Target, a bacterial PIN domain-containing protein: MYLLDTNIYINFYDRYYRKEYFPSFWNVLPNILNKYVVIPDKVISEAVQSPWFNQWIDEHYEGKLLKSTQYVARWGEVLNHVRMCGFYQEKALTSSGGWAEEKIADGWLIAIAKEENYTVVTQEEAVPSLNKDNPSKRAKIPDVCGQLGVRCINMNEFFKEVSLEV

Starting binder, a nanobody (VHH) numbered sequentially along its chain: EVQLVESGGGLVQAGGSLRLSCVASGITDELYVMAWYRQPPGNERDWVATIVDDAIFGADSVKGRFTVSRDNAKNTLYLQMNSLEPEDTATYYCWDVLNFIWGQGTLVTVSS

Folding the sequences together gives this model.
Amino acid sequence: MYLLDTNIYINFYDRYYRKEYFPSFWNVLPNILNKYVVIPDKVISEAVQSPWFNQWIDEHYEGKLLKSTQYVARWGEVLNHVRMCGFYQEKALTSSGGWAEEKIADGWLIAIAKEENYTVVTQEEAVPSLNKDNPSKRAKIPDVCGQLGVRCINMNEFFKEVSLEV
Amino acid sequence: EVQLVESGGGLVQAGGSLRLSCVASGITDELYVMAWYRQPPGNERDWVATIVDDAIFGADSVKGRFTVSRDNAKNTLYLQMNSLEPEDTATYYCWDVLNFIWGQGTLVTVSS
């Protein structure tokens, strides 16, 4: 099963696959989501800037949104890892958009994926030359996934994987 | 049912200090994840701090001025606020993340 980050959903409706231009994509998307994707509530709540997309999810996604707070213990472990591993400044947790605010989905995604052995899908790029001598101000999903043993792929790899099984 | 009651708010001059308390009551097995939020008048709520088990994370906007602690024996979360500024004027809420329970809030007013 796969967990898509917030920006993947934004790419669907806002940037690359607008429904009026790509109706074939939107006809196939429900099958992909219902077969391969778990949708955490905190990811959708962070992505909600399109009333149309929210209604579309309600109409086409047959499962319940995953209640992310069921994984709060693992979420705390992810936050402590970021604080203690030496690759990051405290700002990665505590600045605006930092992972320690409970509404920020990034840490929850990794926590859920680690607990359930799911694959994370993101377009985020790893920090070049991540090292302990010059800690990064931002945590990136691919780096933290790698540090915690969570499989992490990009959107193109995701579509290759699910199209081979559809 | 868990209920959260904040206290310790009031009027304070700039540079002053306050200690807020959030007391949990009712049947609780564990206060595992708690947070402090504040809502300035006419604005959206802002994150202040999170506590997850023993780990505490404070927002950069209050770093060095606010300190969070918990007393599990008393089911109480504390927010120690030092070097208060007029911009800290807000209603302060504690939040039980697992149970989705807000307290009723306690008003802090910082006068210049």
């Amino acid at each position: 099963m796969y967990l898509l980050d917030t920006n993947i959903y934004i790419n669907f409706y806002d940037r690359y696959y607008r429904k009026e231009y790509f109706p074939s994509f939107w006809n196939v998307l429900p099958n992909i989501l219902n077969k391969y994707v778990v949708i955490p509530d905190k990811v959708i709540s962070e992505a909600v800037q399109s009333p149309w997309f929210n209604q579309w999810i309600d109409e086409h996604y047959e499962g319940k949104l995953l209640k992310s707070t069921q994984y709060v213990a693992r979420w705390g472990e992810v936050l402590n890892h970021v604080r203690m591993c030496g690759f990051y400044q405290e700002k990665a947790l505590t600045s605006s958009g930092g992972w320690a605010e409970e509404k920020i989905a990034d840490g929850w995604l990794i926590a859920i994926a680690k607990e359930e052995n799911y694959t994370v899908v993101t377009q985020e790029e790893a920090v070049p030359s991540l090292n302990k001598d010059n800690p990064s101000k931002r945590a990136k999903i691919p780096d933290v996934c790698g540090q915690l043993g969570v499989r992490c792929i990009n959107m193109n790899e995701f579509f290759k994987e699910v199209s081979l099984e559809v | 049912e868990v209920q959260l009651v904040e206290s310790g708010g009031g009027l304070v001059q700039a540079g002053g200090s306050l200690r807020l308390s959030c007391v949990a009551s009712g049947i609780t097995d564990e206060l595992y994840v708690m947070a402090w939020y504040r809502q300035p008048p006419g604005n959206e709520r802002d994150w202040v701090a999170t506590i997850v088990d023993d780990a505490i994370f404070g927002a950069d906007s209050v770093k060095g001025r606010f300190t969070v602690s918990r007393d599990n024996a008393k089911n109480t979360l504390y927010l120690q606020m030092n070097s208060l500024e007029p911009e800290d004027t807000a209603t302060y809420y504690c939040w039980d993340v697992l149970n989705f329970i807000w307290g009723q809030g306690t008003l802090v007013t910082v006068s210049s």

The site is largely helical, including target residues T69, V72, W75, L79, R83, L93, T94 and W108, with loops supplying K67, A100 and E101. At the start, binder Y32, V33 and L98 gather around target V72, while the binder's CDR2 lies against target W75, L79, R83, L93 and A100. Binder framework residues W47 and D60 meet target T94.

All structures and outcomes here are computed, and none is confirmed by experiment. Each variant is compared with the template, the best design so far, and every substitution is in the binder.

## Variant 1: G58L and L98K

What happens with G58L in CDR2 and L98K in CDR3?

Result: The pair is computed to be favorable, and both enter the template. Position 58 only grazes target T94, before and after. K98 keeps leucine's contact with target V72 but leaves T69. Elsewhere, binder V33 gains target W75 and binder V97 gains W108, while binder V52 leaves W75 and the I56 backbone loses its hydrogen bond to target R83. Neither substitution can be credited alone.

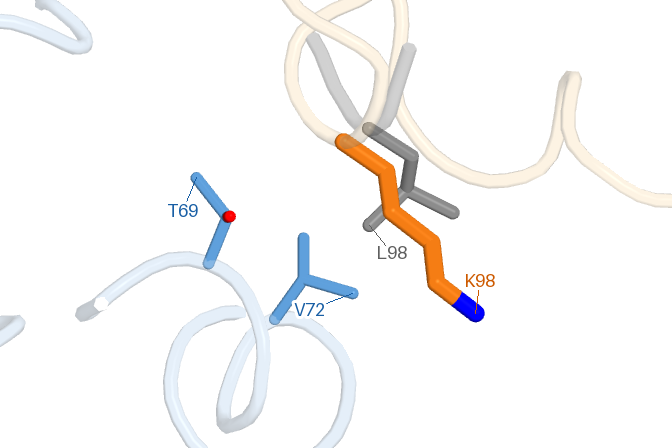
L98K beside target T69 and V72, with the old side chain gray, the new one orange and target residues blue. In every panel, a dashed line is a polar contact in that particular model; the text follows the consensus of the predictions, so the two can differ.

## Variant 2: T50W

How does a large aromatic side chain fare in CDR2, with T50W?

Result: It ranks far worse. Binder T50 rests against target W75 and hydrogen-bonds to the backbone of target A100. With tryptophan, the complex cannot be modelled reliably. The bulky ring probably does not fit, and it lacks threonine's hydroxyl.

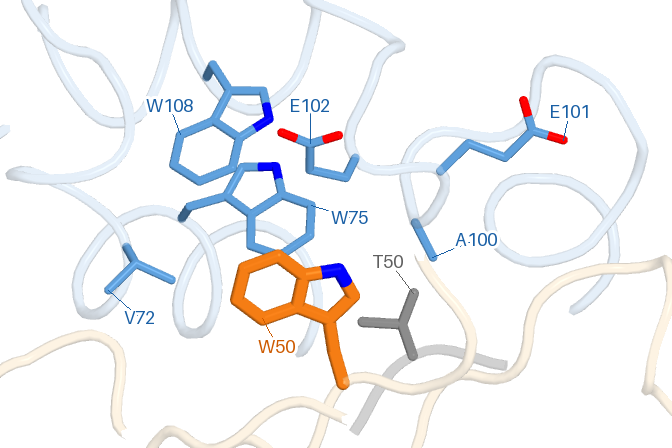
T50W among target V72, W75, A100, E101, E102 and W108.

## Variant 3: V52I and A55G

What follows from adding a carbon with V52I and removing one with A55G, both in CDR2?

Result: The calculation strongly disfavors the pair. Binder V52 lies against target G76, and A55 just brushes target N80 and R83. The variant's placement is uncertain, so contacts offer no explanation. Isoleucine might crowd the helix, or glycine might loosen the loop.

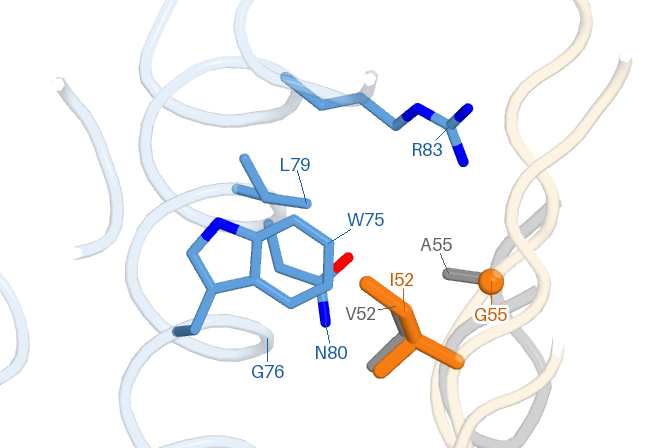
V52I and A55G near target W75, G76, L79, N80 and R83.

## Variant 4: F57L and A59T

What do F57L and A59T do together in CDR2?

Result: They are expected to reduce affinity. In the template, the F57 ring spans target L79, R83, L93 and A100, while A59 hardly reaches target T94. No dependable arrangement emerges for the variant, leaving each substitution's share unclear.

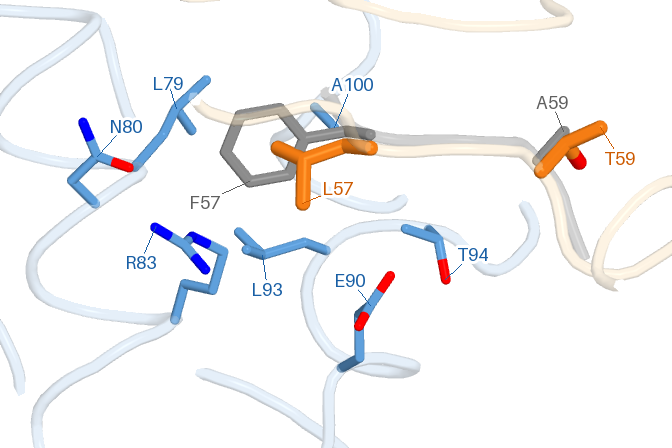
F57L and A59T near target L79, R83, L93, T94 and A100.

## Variant 5: F57L

And what does F57L do alone?

Result: It also underperforms in silico. Leucine retains target L79 and A100 but loses R83 and L93. Hydrophobicity alone seems insufficient here, as a flat ring can cover both the aliphatic residues and the arginine.

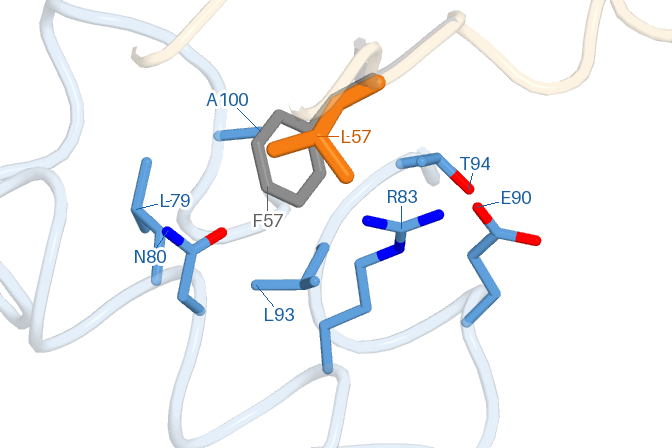
F57L with target L79, R83, L93 and A100.

## Variant 6: Y32F

What comes of removing a CDR1 hydroxyl with Y32F?

Result: The variant ranks better and becomes the template. Y32 touches target A73, whereas F32 has no lasting contact with the target. Its neighbor L31 now meets target V72 and A73, and binder V52 replaces V33 against target W75. The benefit may be indirect, with the loop resettling to present leucine to a nonpolar patch.

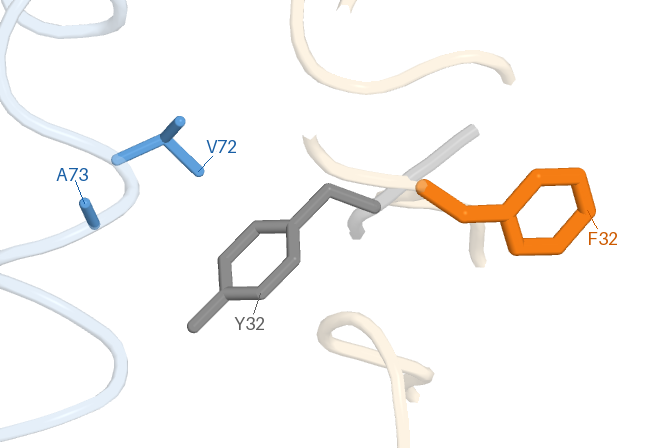
Y32F beside target V72 and A73.

## Variant 7: F57Y and V97I

How does the binder respond to F57Y in CDR2 with V97I in CDR3?

Result: The pair is expected to enhance affinity, and both are carried forward. Y57 preserves the ring's contacts with target L79, R83, L93 and A100. I97 keeps valine's contacts with target E102 and W108 and also reaches W75. Its extra carbon plausibly fills space beside the tryptophans, though either substitution could be responsible.

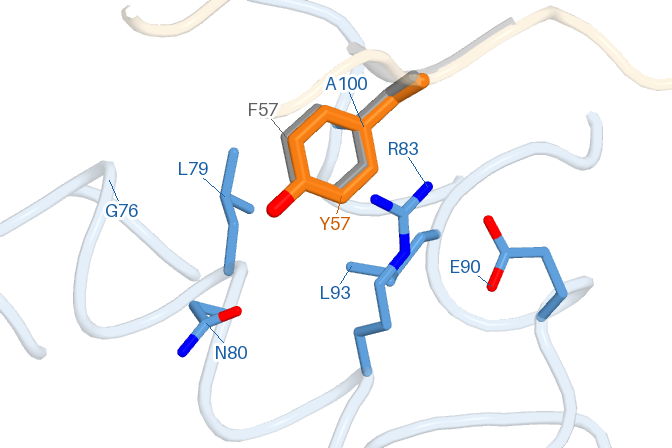
F57Y amid target L79, N80, R83, L93 and A100.

## Variant 8: Y57M and L58S

What if CDR2 takes a flexible side chain and a small polar one, with Y57M and L58S?

Result: The combination is computed to be highly unfavorable, and its position on the target is unresolved. It gives up the ring covering target L79, R83, L93 and A100, along with a leucine that only skims T94. The ring seems the likelier loss, but the substitutions are not separated.

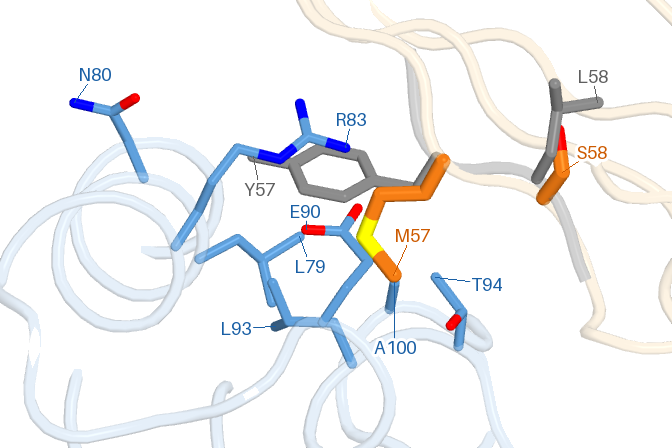
Y57M and L58S, laid onto the earlier design's pose, near target L79, R83, L93, T94 and A100.

## Variant 9: K98I

What is the effect of trading a CDR3 charge for a branched hydrocarbon, with K98I?

Result: The variant ranks far worse and yields no trustworthy model. K98 has only marginal contact with target T69 and V72 in this template, which does not explain so large a drop. Since the starting design accommodates leucine here, isoleucine's branching next to the backbone may be the difficulty.

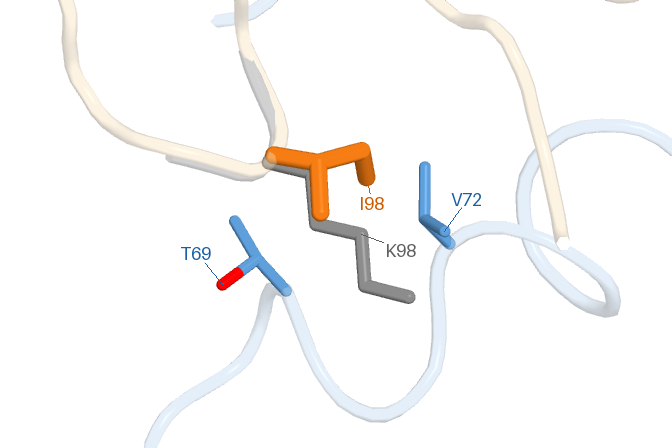
K98I, laid onto the earlier design's pose, beside target T69 and V72.

## Variant 10: Y57A and I97T

How do the smaller side chains of Y57A and I97T compare?

Result: They underperform severely in silico, and the binder docks differently. A57 touches target A100 and E101, abandoning L79, R83 and L93. T97 leaves target W75, E102 and W108 for V72. Shrinking both residues probably removes the nonpolar surface that holds the original orientation.

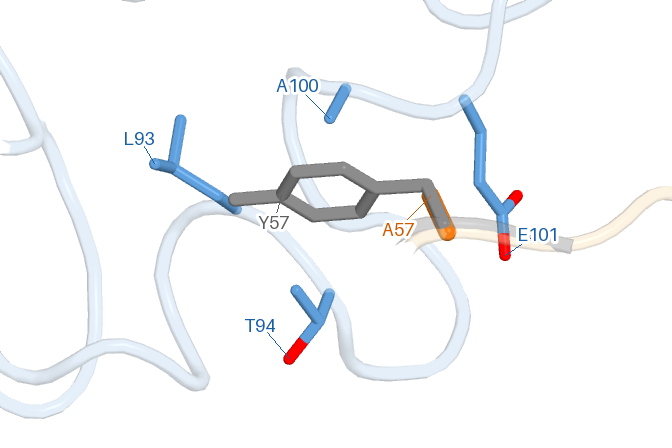
Y57A, with the old binder laid onto the new pose, near target L93, T94, A100 and E101.

## Variant 11: F100E

What does an acidic residue in CDR3 bring, with F100E?

Result: The calculation favors it, and it joins the template. Binder F100 has no consistent partner, but E100 forms a salt bridge with target K67 and lies against T69. Binder K98 also gains a backbone hydrogen bond to T69 and contact with target V72. These gains apparently outweigh the like charge of nearby target D41.

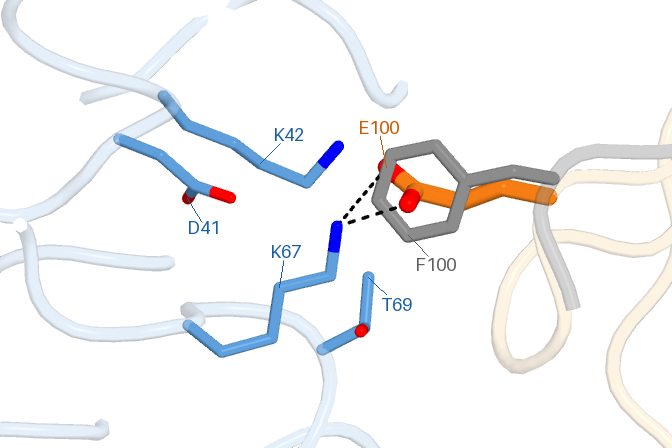
F100E with target D41, K42, K67 and T69.

## Variant 12: T50S and Y57V

What happens when CDR2 is trimmed by T50S and Y57V?

Result: Affinity is expected to fall sharply. S50 keeps the hydrogen bond to the target A100 backbone but, lacking threonine's methyl, loses W75. V57 touches target L93, T94 and A100 while missing L79 and R83. Binder V52 gains target G76, but the I56 backbone bond to R83, present again in the template, disappears. Both substitutions shed contacts, so both may contribute.

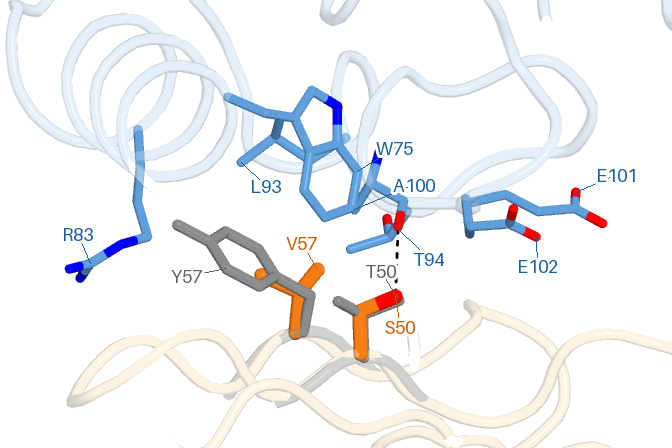
Y57V and T50S near target W75, R83, L93, T94 and A100.

## Variant 13: K98E

Does reversing a CDR3 charge with K98E matter?

Result: The variant ranks about the same, so the template keeps K98. Glutamate preserves the backbone hydrogen bond to target T69 and the contact with V72. This position seems to work through its backbone and the unbranched base of its side chain, with little regard for charge.

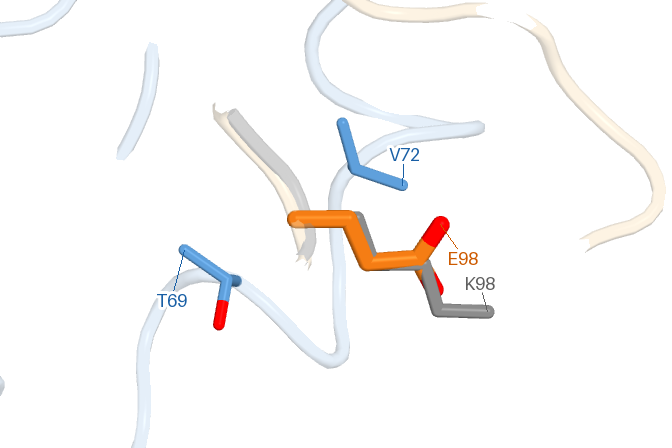
K98E beside target T69 and V72.

## Variant 14: L31F and E100W

How do two added aromatics fare, L31F in CDR1 and E100W in CDR3?

Result: They are computed to be unfavorable. F31 meets target V72 and A73 just as leucine does. W100 forfeits the salt bridge to target K67 and the T69 contact, merely brushing K42 and E102. Binder I97 also loses target W75, and K98 loses its bond to T69. The contacts point to position 100, although the variant does not isolate it.

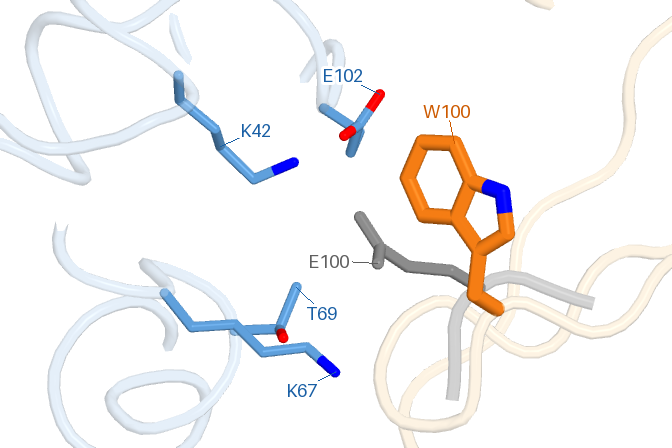
E100W near target K42, K67, T69 and E102.

## Variant 15: I56L and Y57I

What follows from the adjacent CDR2 substitutions I56L and Y57I?

Result: The pair ranks far worse. L56 lacks the backbone hydrogen bond to target R83, and I57 keeps target L93 and A100 but not L79 or R83. Binder V52 gains target G76, while L31 leaves V72. The missing ring may let the loop slip away from R83, though I56L could also play a part.

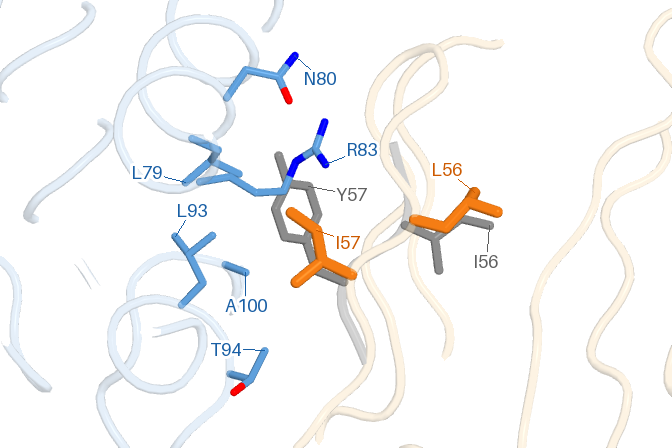
Y57I and I56L near target L79, R83, L93 and A100.

## Variant 16: Y57R and L58V

What if CDR2 gains a positive charge through Y57R, alongside L58V?

Result: The variant is strongly disfavored by the calculation. R57 reaches target L79 and A100 but loses R83 and L93, and position 58 still only grazes target T94. The backbone bonds from binder I56 to target R83 and from binder K98 to target T69 both vanish. Arginine is plausibly a poor match for a largely nonpolar patch bordered by another arginine.

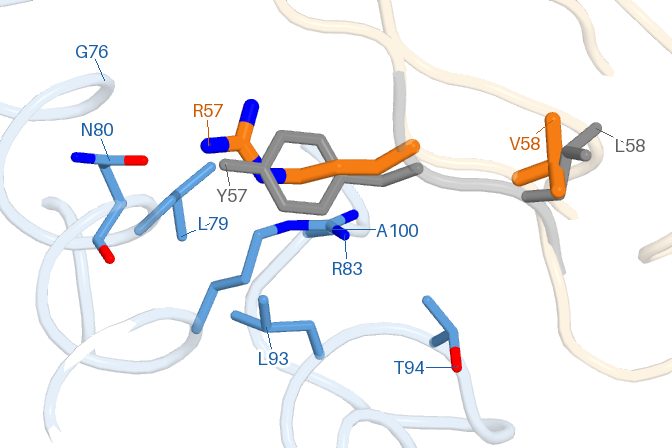
Y57R and L58V near target L79, R83, L93, T94 and A100.

## Variant 17: Y57P

What does a backbone-constraining residue do in CDR2, with Y57P?

Result: It is expected to reduce affinity greatly. Of tyrosine's partners, proline keeps only target A100. Binder V52 gains target G76, but binder L31 leaves V72, I56 loses its bond to R83, and D60 loses S95. Proline covers little of the patch and may also distort the loop.

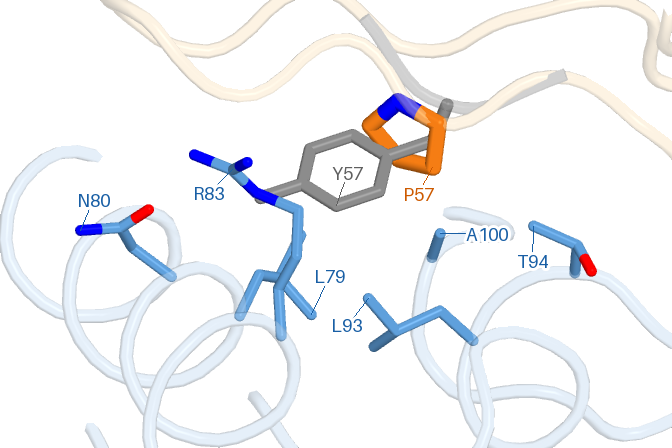
Y57P near target L79, R83, L93 and A100.

## The final design

The best design is variant 11, carrying Y32F, F57Y, G58L, V97I, L98K and F100E. It ranks far better than the start, and its interface is predicted with confidence.

Final sequence: EVQLVESGGGLVQAGGSLRLSCVASGITDELFVMAWYRQPPGNERDWVATIVDDAIYLADSVKGRFTVSRDNAKNTLYLQMNSLEPEDTATYYCWDIKNEIWGQGTLVTVSS

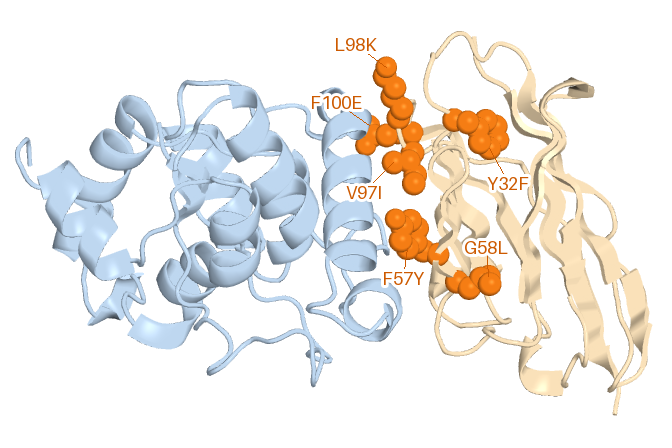
The final complex, with the target pale blue, the binder pale orange and side chains that differ from the start as orange spheres.

## What this target wants

The predictions favor an aromatic ring, tyrosine or phenylalanine, at binder position 57, covering target L79, R83, L93 and A100. Beside it, the I56 backbone hydrogen-bonds to R83. They favor threonine at 50, small enough to fit while touching target W75 and bonding to the A100 backbone.

In CDR3, the favored design places hydrophobic I97 against target W75, E102 and W108, and acidic E100 opposite target K67. Position 98 accepts lysine or glutamate, with its backbone bonded to target T69. In CDR1, phenylalanine at 32 is favored, apparently indirectly, while nonpolar L31 and V33 cover the patch around target V72.

The modelled framework contributes too, though it is never varied. Binder W47 lies against target T94, A100 and E101, binder D60 and K63 hydrogen-bond to T94, and D60 forms a salt bridge with target K91.

The calculations argue against losing the ring at 57, against tryptophan at 50 and against isoleucine at 98. They also disfavor V52I with A55G, and L31F with E100W, although those are judged only as pairs.